# Side-chain changes in a minibinder against an SMI1/KNR4 family protein

The target was an SMI1/KNR4 family protein from Gammaproteobacteria, and the starting design was an 85-residue minibinder.

Target sequence: MGFKISRSQALIDVISQFPIAEHPIQEFEDYKRECIEYDDVPAPAIHIQLAHPAHFDTIGRDKLMERPVEARGEELHHVHIWQEGCCWEDEDGLLVQWASTSDSYVVYSYFIDRDKDHHFYVIDYCDDQAHALIEDKQQVAEWTRQAQEFRIQNI

Starting design: SRELFRQLDEIVDQFVAQDREAKRRGYYIEGDRRAFRRLFNRVEALSREYADYLADPRNRRMSLAWAYLEYRVRRRLERAERALQ

The predicted pose of the binder on its target:
Amino acid sequence: MGFKISRSQALIDVISQFPIAEHPIQEFEDYKRECIEYDDVPAPAIHIQLAHPAHFDTIGRDKLMERPVEARGEELHHVHIWQEGCCWEDEDGLLVQWASTSDSYVVYSYFIDRDKDHHFYVIDYCDDQAHALIEDKQQVAEWTRQAQEFRIQNI
Amino acid sequence: SRELFRQLDEIVDQFVAQDREAKRRGYYIEGDRRAFRRLFNRVEALSREYADYLADPRNRRMSLAWAYLEYRVRRRLERAERALQ
């Protein structure tokens, strides 16, 4: 049983044209490697996120997209990434992971292949206004299509 | 421009290497704090040098990415400082 983290071609292209954009993606990937170490797959349970800050200063709420049904079917998730203007700290220290929200997301999908290997597919990085994007039916359909295509090719 | 991107790439590579070593070790040492302080000071100096560029709305993607980098380095420096007290 193995774990694989892969990037979409669109994301690879963005990074080649804008290399500094790789940073949040690298930190997300390191966060998932740690999640794997703790058996928090595909993501930490909500009750864990409600109890503790994330170990990564730039990683916030990690949430399964419940709607629409097609996105849920491909196990699309979005992770909140720190962005300028966020205050993920109060008088008592860092906020818990679930309370650490932003308008900047990494979008990923998850599946288990026929060899029982776990796949995390990093689809997109939305540096701002990400909440509007997850309400955009066309955008969500495109992420879903990319997730499905990758799963079919690698299952 | 090109020199900015080169310096940012260098800062990031050094930060990632330092951070991964500290994480592998499982605790912070004084060398980590000093390295994160140097990296933070470099980011701050570049922010001042390129302030007009970063304030220009046409460079919003770079400005957002820069704010992210600055936050990441500052928070790691703060964690190292707290751990070593």

All structures and binding effects described here were computed, and would need experiments to confirm them.

The binder met the target with helices 1 and 3. Its Leu8, Met62 and Ala65 gathered around target Ile20, while Tyr68 and Tyr71 lay against target Thr58 and nearby residues. Arginines along helix 3 formed salt bridges with acidic target residues, including Glu27, Asp57, Asp127 and Asp128.

Each candidate was made from the reference, meaning the best design so far, and compared with it. Residues belong to the binder unless labelled as the target's.

## Ala67→Glu

After Ala67→Glu, the predicted affinity for the target was far lower. Ala67, on helix 3, had rested against target Glu84, and the mutant could not be placed reliably on the target. Glutamate probably brought both excess bulk and a repelling charge to this spot. The starting design remained the reference.

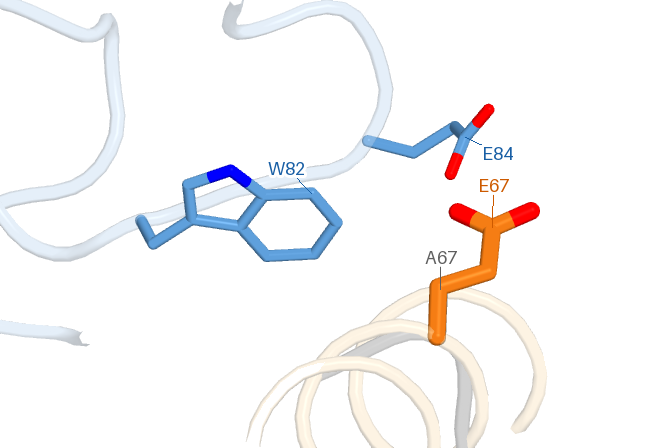
Ala67→Glu beside target Trp82 and Glu84, with the old side chain in gray, the new one in orange and target residues in blue. Dashes in these pictures mark polar contacts in a single prediction; the discussion ignores those that don't recur across predictions.

## Arg82→Asn

Set against the reference, Arg82→Asn was predicted to be equivalent. Near the end of helix 3, the arginine had only grazed target Glu89, and asparagine made no lasting contact. There was apparently little to lose, and the mutation was not kept.

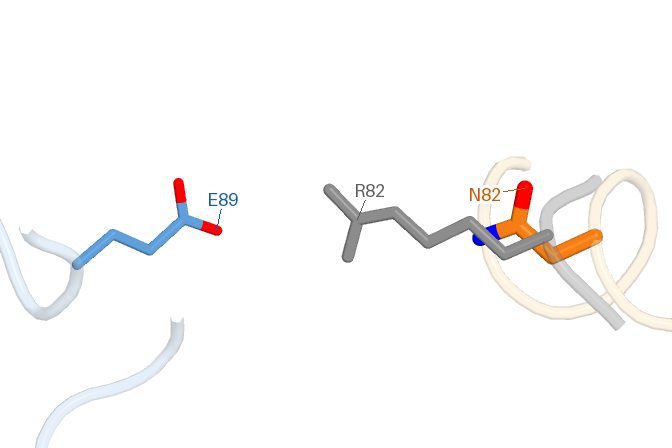
Arg82→Asn with target Glu89.

## Lys23→Ile + Arg61→Lys

The Lys23→Ile + Arg61→Lys variant showed essentially unchanged binding in the model. On helix 1, position 23 traded a salt bridge with target Glu34 for packing against target Asp30 and Phe56. On helix 3, Lys61 did what arginine had done, touching target Phe18 and pairing with target Asp127. An even trade alongside a conservative swap would explain the result, though neither was tested alone. Neither was carried forward.

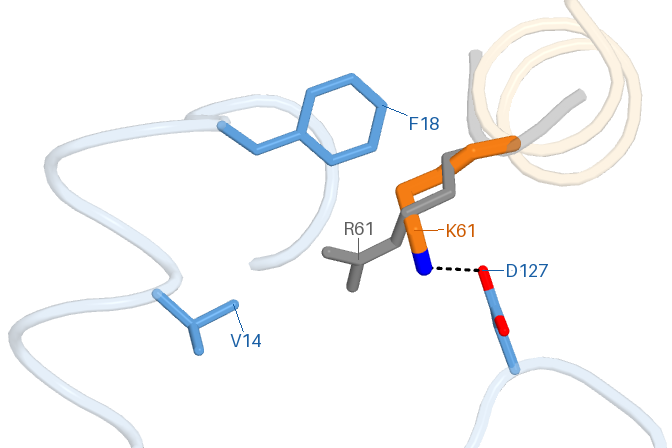
Arg61→Lys with target Val14, Phe18 and Asp127.

## Phe5→Gln + Val12→Met

In the Phe5→Gln + Val12→Met mutant, predicted binding was enhanced. Both positions lie on helix 1. Phe5 had made no stable contact, whereas Gln5 lay against target Ile20. Met12 touched target His23 as valine had, and its longer, flexible chain may have fitted the ring better.

Elsewhere, Tyr71 gained a hydrogen bond to the backbone of target Asp57, while Tyr68 and Arg76 lost their polar links to target Glu27. The gain could not be assigned to either mutation, and both entered the new reference.

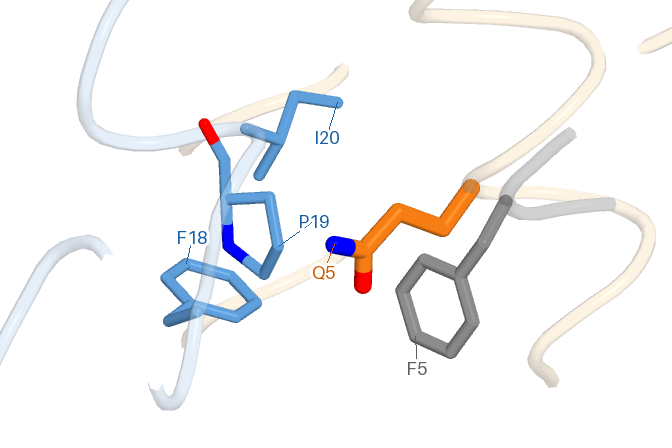
Phe5→Gln with target Phe18, Pro19 and Ile20.

## Arg76→His

By the calculations, Arg76→His appeared to be neutral. This helix 3 arginine had formed a salt bridge with target Asp57, which the shorter histidine scarcely reached. Arg79 also paired with that aspartate, perhaps making the bridge dispensable. The reference kept Arg76.

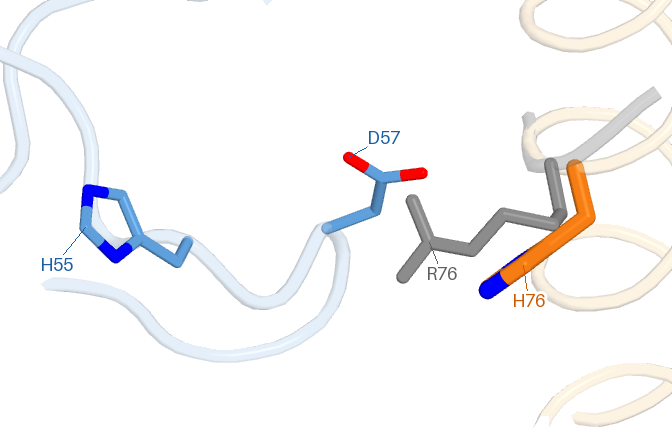
Arg76→His with target His55 and Asp57.

## Tyr71→Trp

After Tyr71→Trp, the computed affinity fell sharply. From helix 3, Tyr71 had nestled against target Asp57, Thr58 and Trp82 and hydrogen-bonded to the aspartate's backbone. With tryptophan, no dependable binding arrangement emerged. The indole is larger and lacks the hydroxyl, so it probably could not reproduce that fit. Tyrosine stayed.

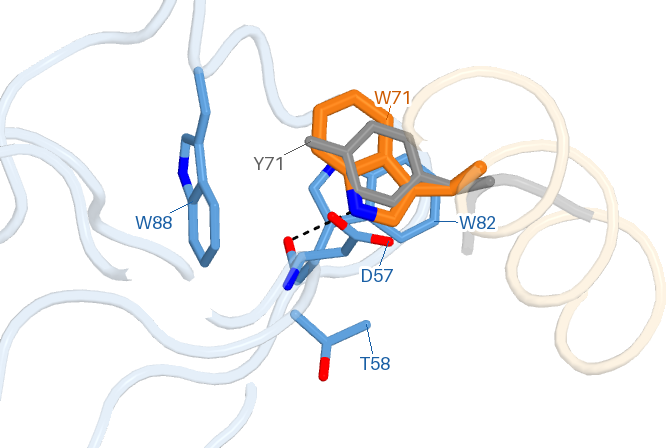
Tyr71→Trp with target Asp57, Thr58, Trp82 and Trp88.

## Met12→Tyr + Arg79→Met

Compared with the reference, Met12→Tyr + Arg79→Met was predicted to bind worse. Tyr12 still lay on target His23, but Met79, on helix 3, gave up arginine's salt bridge and most of its packing with target Asp57. Nearby, target Glu89 gained a salt bridge with binder Arg74 but also came close to the like charge of binder Glu78. Either the lost charge at 79 or the stiff ring at 12 could have been responsible, and both mutations were dropped.

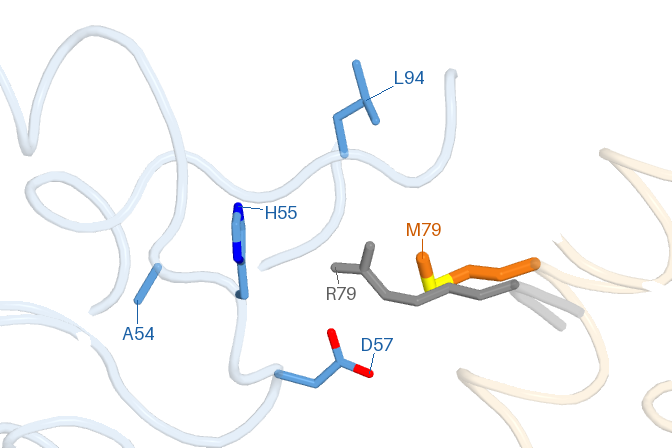
Arg79→Met with target Ala54, His55, Asp57 and Leu94.

## Leu69→Val

The Leu69→Val variant showed better predicted binding and became the reference. On helix 3, leucine had touched target Ile20 and His23, while valine touched only the isoleucine. Gln5 gained contact with target Phe18, and Tyr68 lost its hydrogen bond to target Thr58 and its contact with target Ile81. A smaller side chain may have let the helices settle more comfortably, but the contacts do not clearly explain the gain.

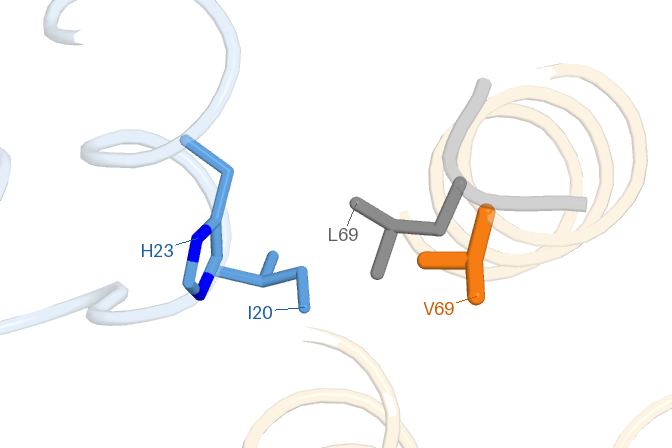
Leu69→Val with target Ile20 and His23.

## Arg72→Lys

In the Arg72→Lys mutant, modelled binding was diminished. Lysine kept this helix 3 position's salt bridge to target Glu27 and its contact with target Thr58, but no longer packed against the glutamate. Val69 also lost touch with target Ile20, although Tyr68 gained hydrogen bonds. Arginine's broad, flat guanidinium group seemed to offer something beyond charge, and it was retained.

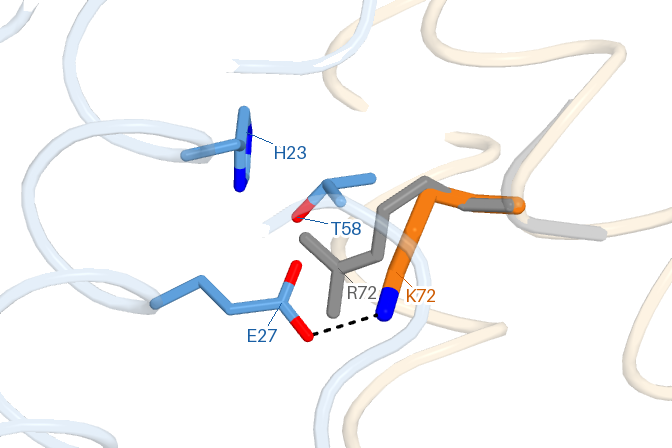
Arg72→Lys with target His23, Glu27 and Thr58.

## Gln5→Leu

In the predictions, Gln5→Leu appeared to make little difference. Glutamine had touched target Phe18 and Ile20 and hydrogen-bonded to the latter's backbone. Leucine kept only the packing on target Ile20, now joined by Leu8, and Arg75 gained a salt bridge with target Asp57. These gains may have offset the lost bond. Gln5 remained in the reference.

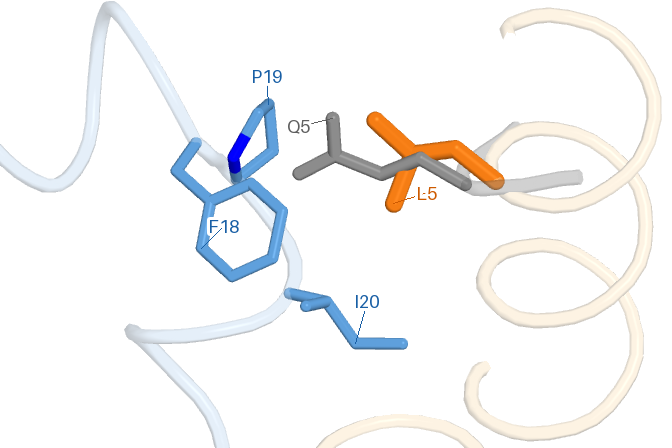
Gln5→Leu with target Phe18, Pro19 and Ile20.

## Met12→Asn

After Met12→Asn, the expected affinity was much lower, and the candidate was set aside. Asparagine still touched target His23 and even added a hydrogen bond to target Gln26. Farther away, Leu64 left target Asp128, and Tyr71 lost its bond to the backbone of target Asp57. The short polar side chain probably replaced methionine's nonpolar surface poorly. A new hydrogen bond need not help, since polar groups must shed water to form it.

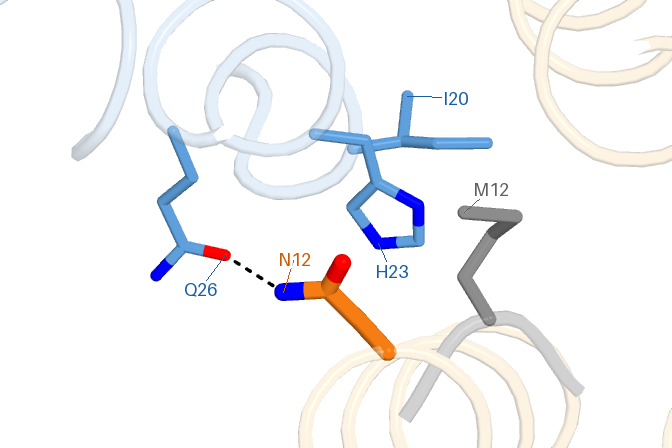
Met12→Asn with target Ile20, His23 and Gln26.

## Asp9→Val

Against the reference, Asp9→Val was computed to bind better. On helix 1, aspartate had hydrogen-bonded to target His23, whereas valine settled against target Pro19 and Ile20. Asp13 took over the bond to the histidine, Leu8 met target Ile20, and Arg20 paired with target Asp30. A nonpolar side chain likely suited this hydrophobic patch better than a carboxylate did. This candidate became the reference.

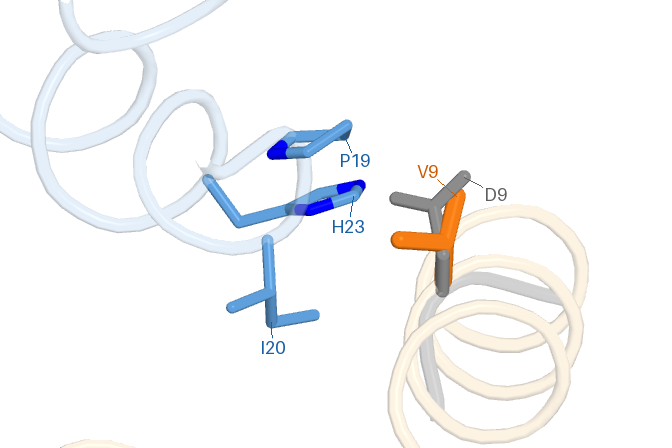
Asp9→Val with target Pro19, Ile20 and His23.

## Arg20→Tyr + Arg75→Ala

In the Arg20→Tyr + Arg75→Ala mutant, predicted binding was preserved. Position 20, on helix 1, lost its salt bridge with target Asp30 and found no other partner. Position 75, on helix 3, went from resting against target Asp57 to just brushing it. Both contacts seemed expendable, but with no gain the reference stood.

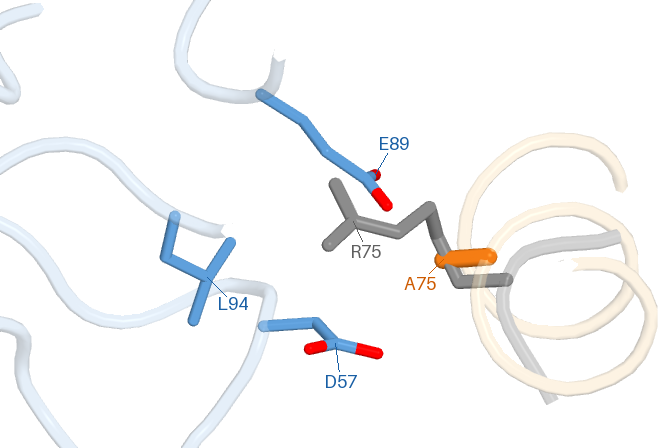
Arg75→Ala with target Asp57, Glu89 and Leu94.

## Gln18→Arg

As modelled, Gln18→Arg appeared neutral and was not adopted. Neither side chain at this helix 1 position held any contact with the target. Positive charge without a partner apparently added little, even against a site rich in acidic residues.

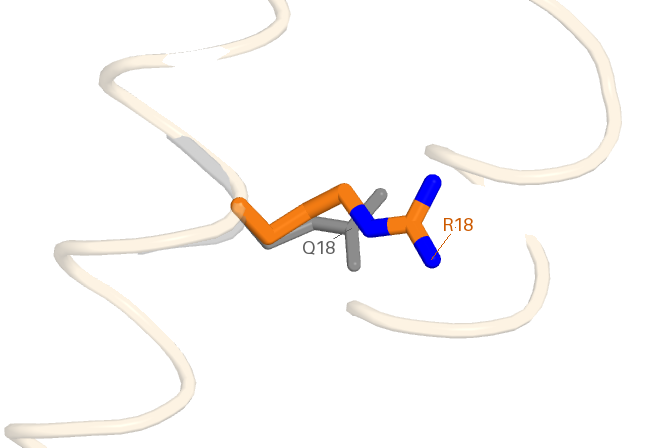
Gln18→Arg, with no target residue near enough to be drawn.

## Met12→Gln + Arg72→Asn

After Met12→Gln + Arg72→Asn, the predicted affinity was lower. Gln12 kept methionine's contacts with target Ile20 and His23, adding hydrogen bonds to the histidine's backbone and to target Gln26. Asn72 still touched target Thr58, but offered target Glu27 a hydrogen bond in place of a salt bridge. Asp19 and Arg20 also approached like charges on the target. The earlier single mutations at 12 and 72 suggest that either change could have hurt, and neither was kept.

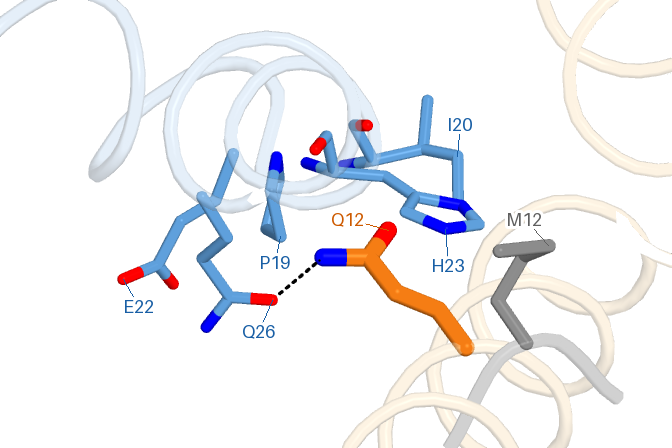
Met12→Gln with target residues including Ile20, His23 and Gln26.

## Val9→Thr + Tyr68→Ile

Relative to the reference, Val9→Thr + Tyr68→Ile was predicted to be far worse. Valine had covered target Pro19 and Ile20, but the more polar threonine only skimmed the isoleucine. On helix 3, Ile68 met target Trp82 instead of tyrosine's partners, target Pro24 and Thr58, and Tyr71 also lost that threonine. Disrupted packing on both helices plausibly explained the drop, though their shares could not be separated. The pair was discarded.

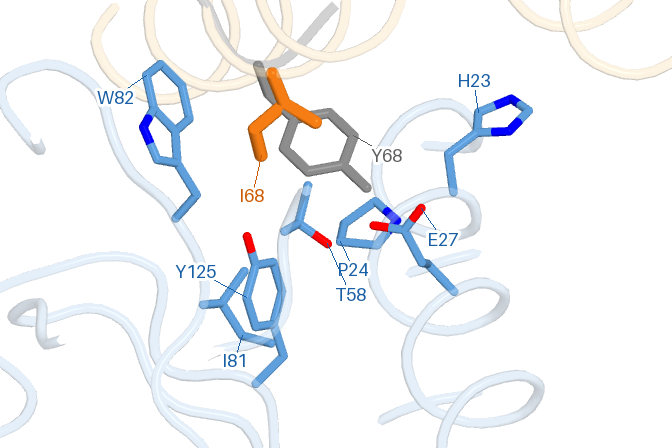
Tyr68→Ile with target residues including Pro24, Thr58 and Trp82.

## Asp13→Glu

The Asp13→Glu variant showed about the same computed binding. On helix 1, aspartate had hydrogen-bonded to target His23, while the longer glutamate hardly touched it. That bond seemed to contribute little, and the reference was left as it was.

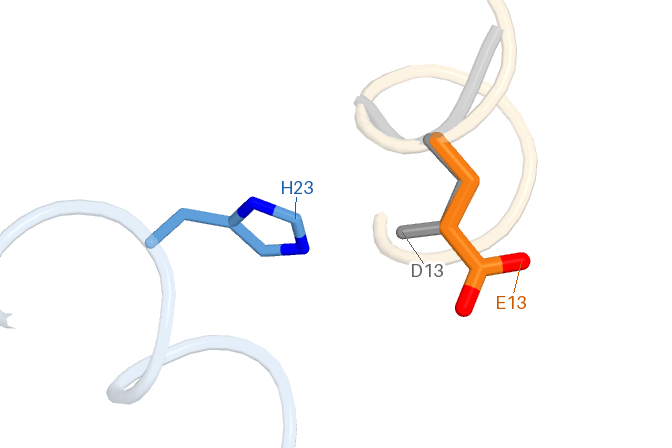
Asp13→Glu with target His23.

## The resulting design

The best design overall carried Phe5→Gln + Asp9→Val + Val12→Met + Leu69→Val. It was predicted to bind far better than the start, with a confidently modelled interface in which all four new side chains touched target Ile20.

Final sequence: SRELQRQLVEIMDQFVAQDREAKRRGYYIEGDRRAFRRLFNRVEALSREYADYLADPRNRRMSLAWAYVEYRVRRRLERAERALQ

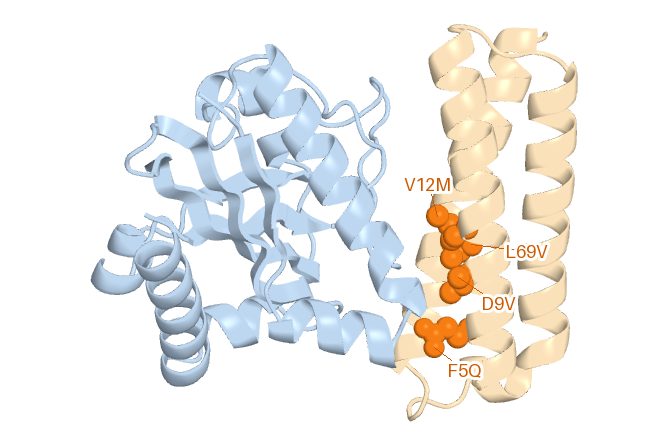
The final complex, with the target in pale blue, the binder in pale orange and the side chains that differ from the start as orange spheres.

## What this target wants from a binder

The predictions favor compact or flexible nonpolar side chains around target Pro19, Ile20 and His23: valine at binder positions 9 and 69, and methionine at 12. Position 5 accepted glutamine or leucine about equally.

On helix 3, they favor small, uncharged Ala67 beside target Glu84, Tyr71 against target Asp57, Thr58 and Trp82, and Arg72 paired with target Glu27. Tyr68 and Arg79 also look worth keeping, though each was changed only alongside another mutation. Positions 13, 18, 20, 23, 61, 75, 76 and 82 tolerated the substitutions tried, some of them in pairs.

The predictions argue against glutamate at 67, tryptophan at 71, lysine at 72, and a short polar side chain at 12, even one that adds a hydrogen bond.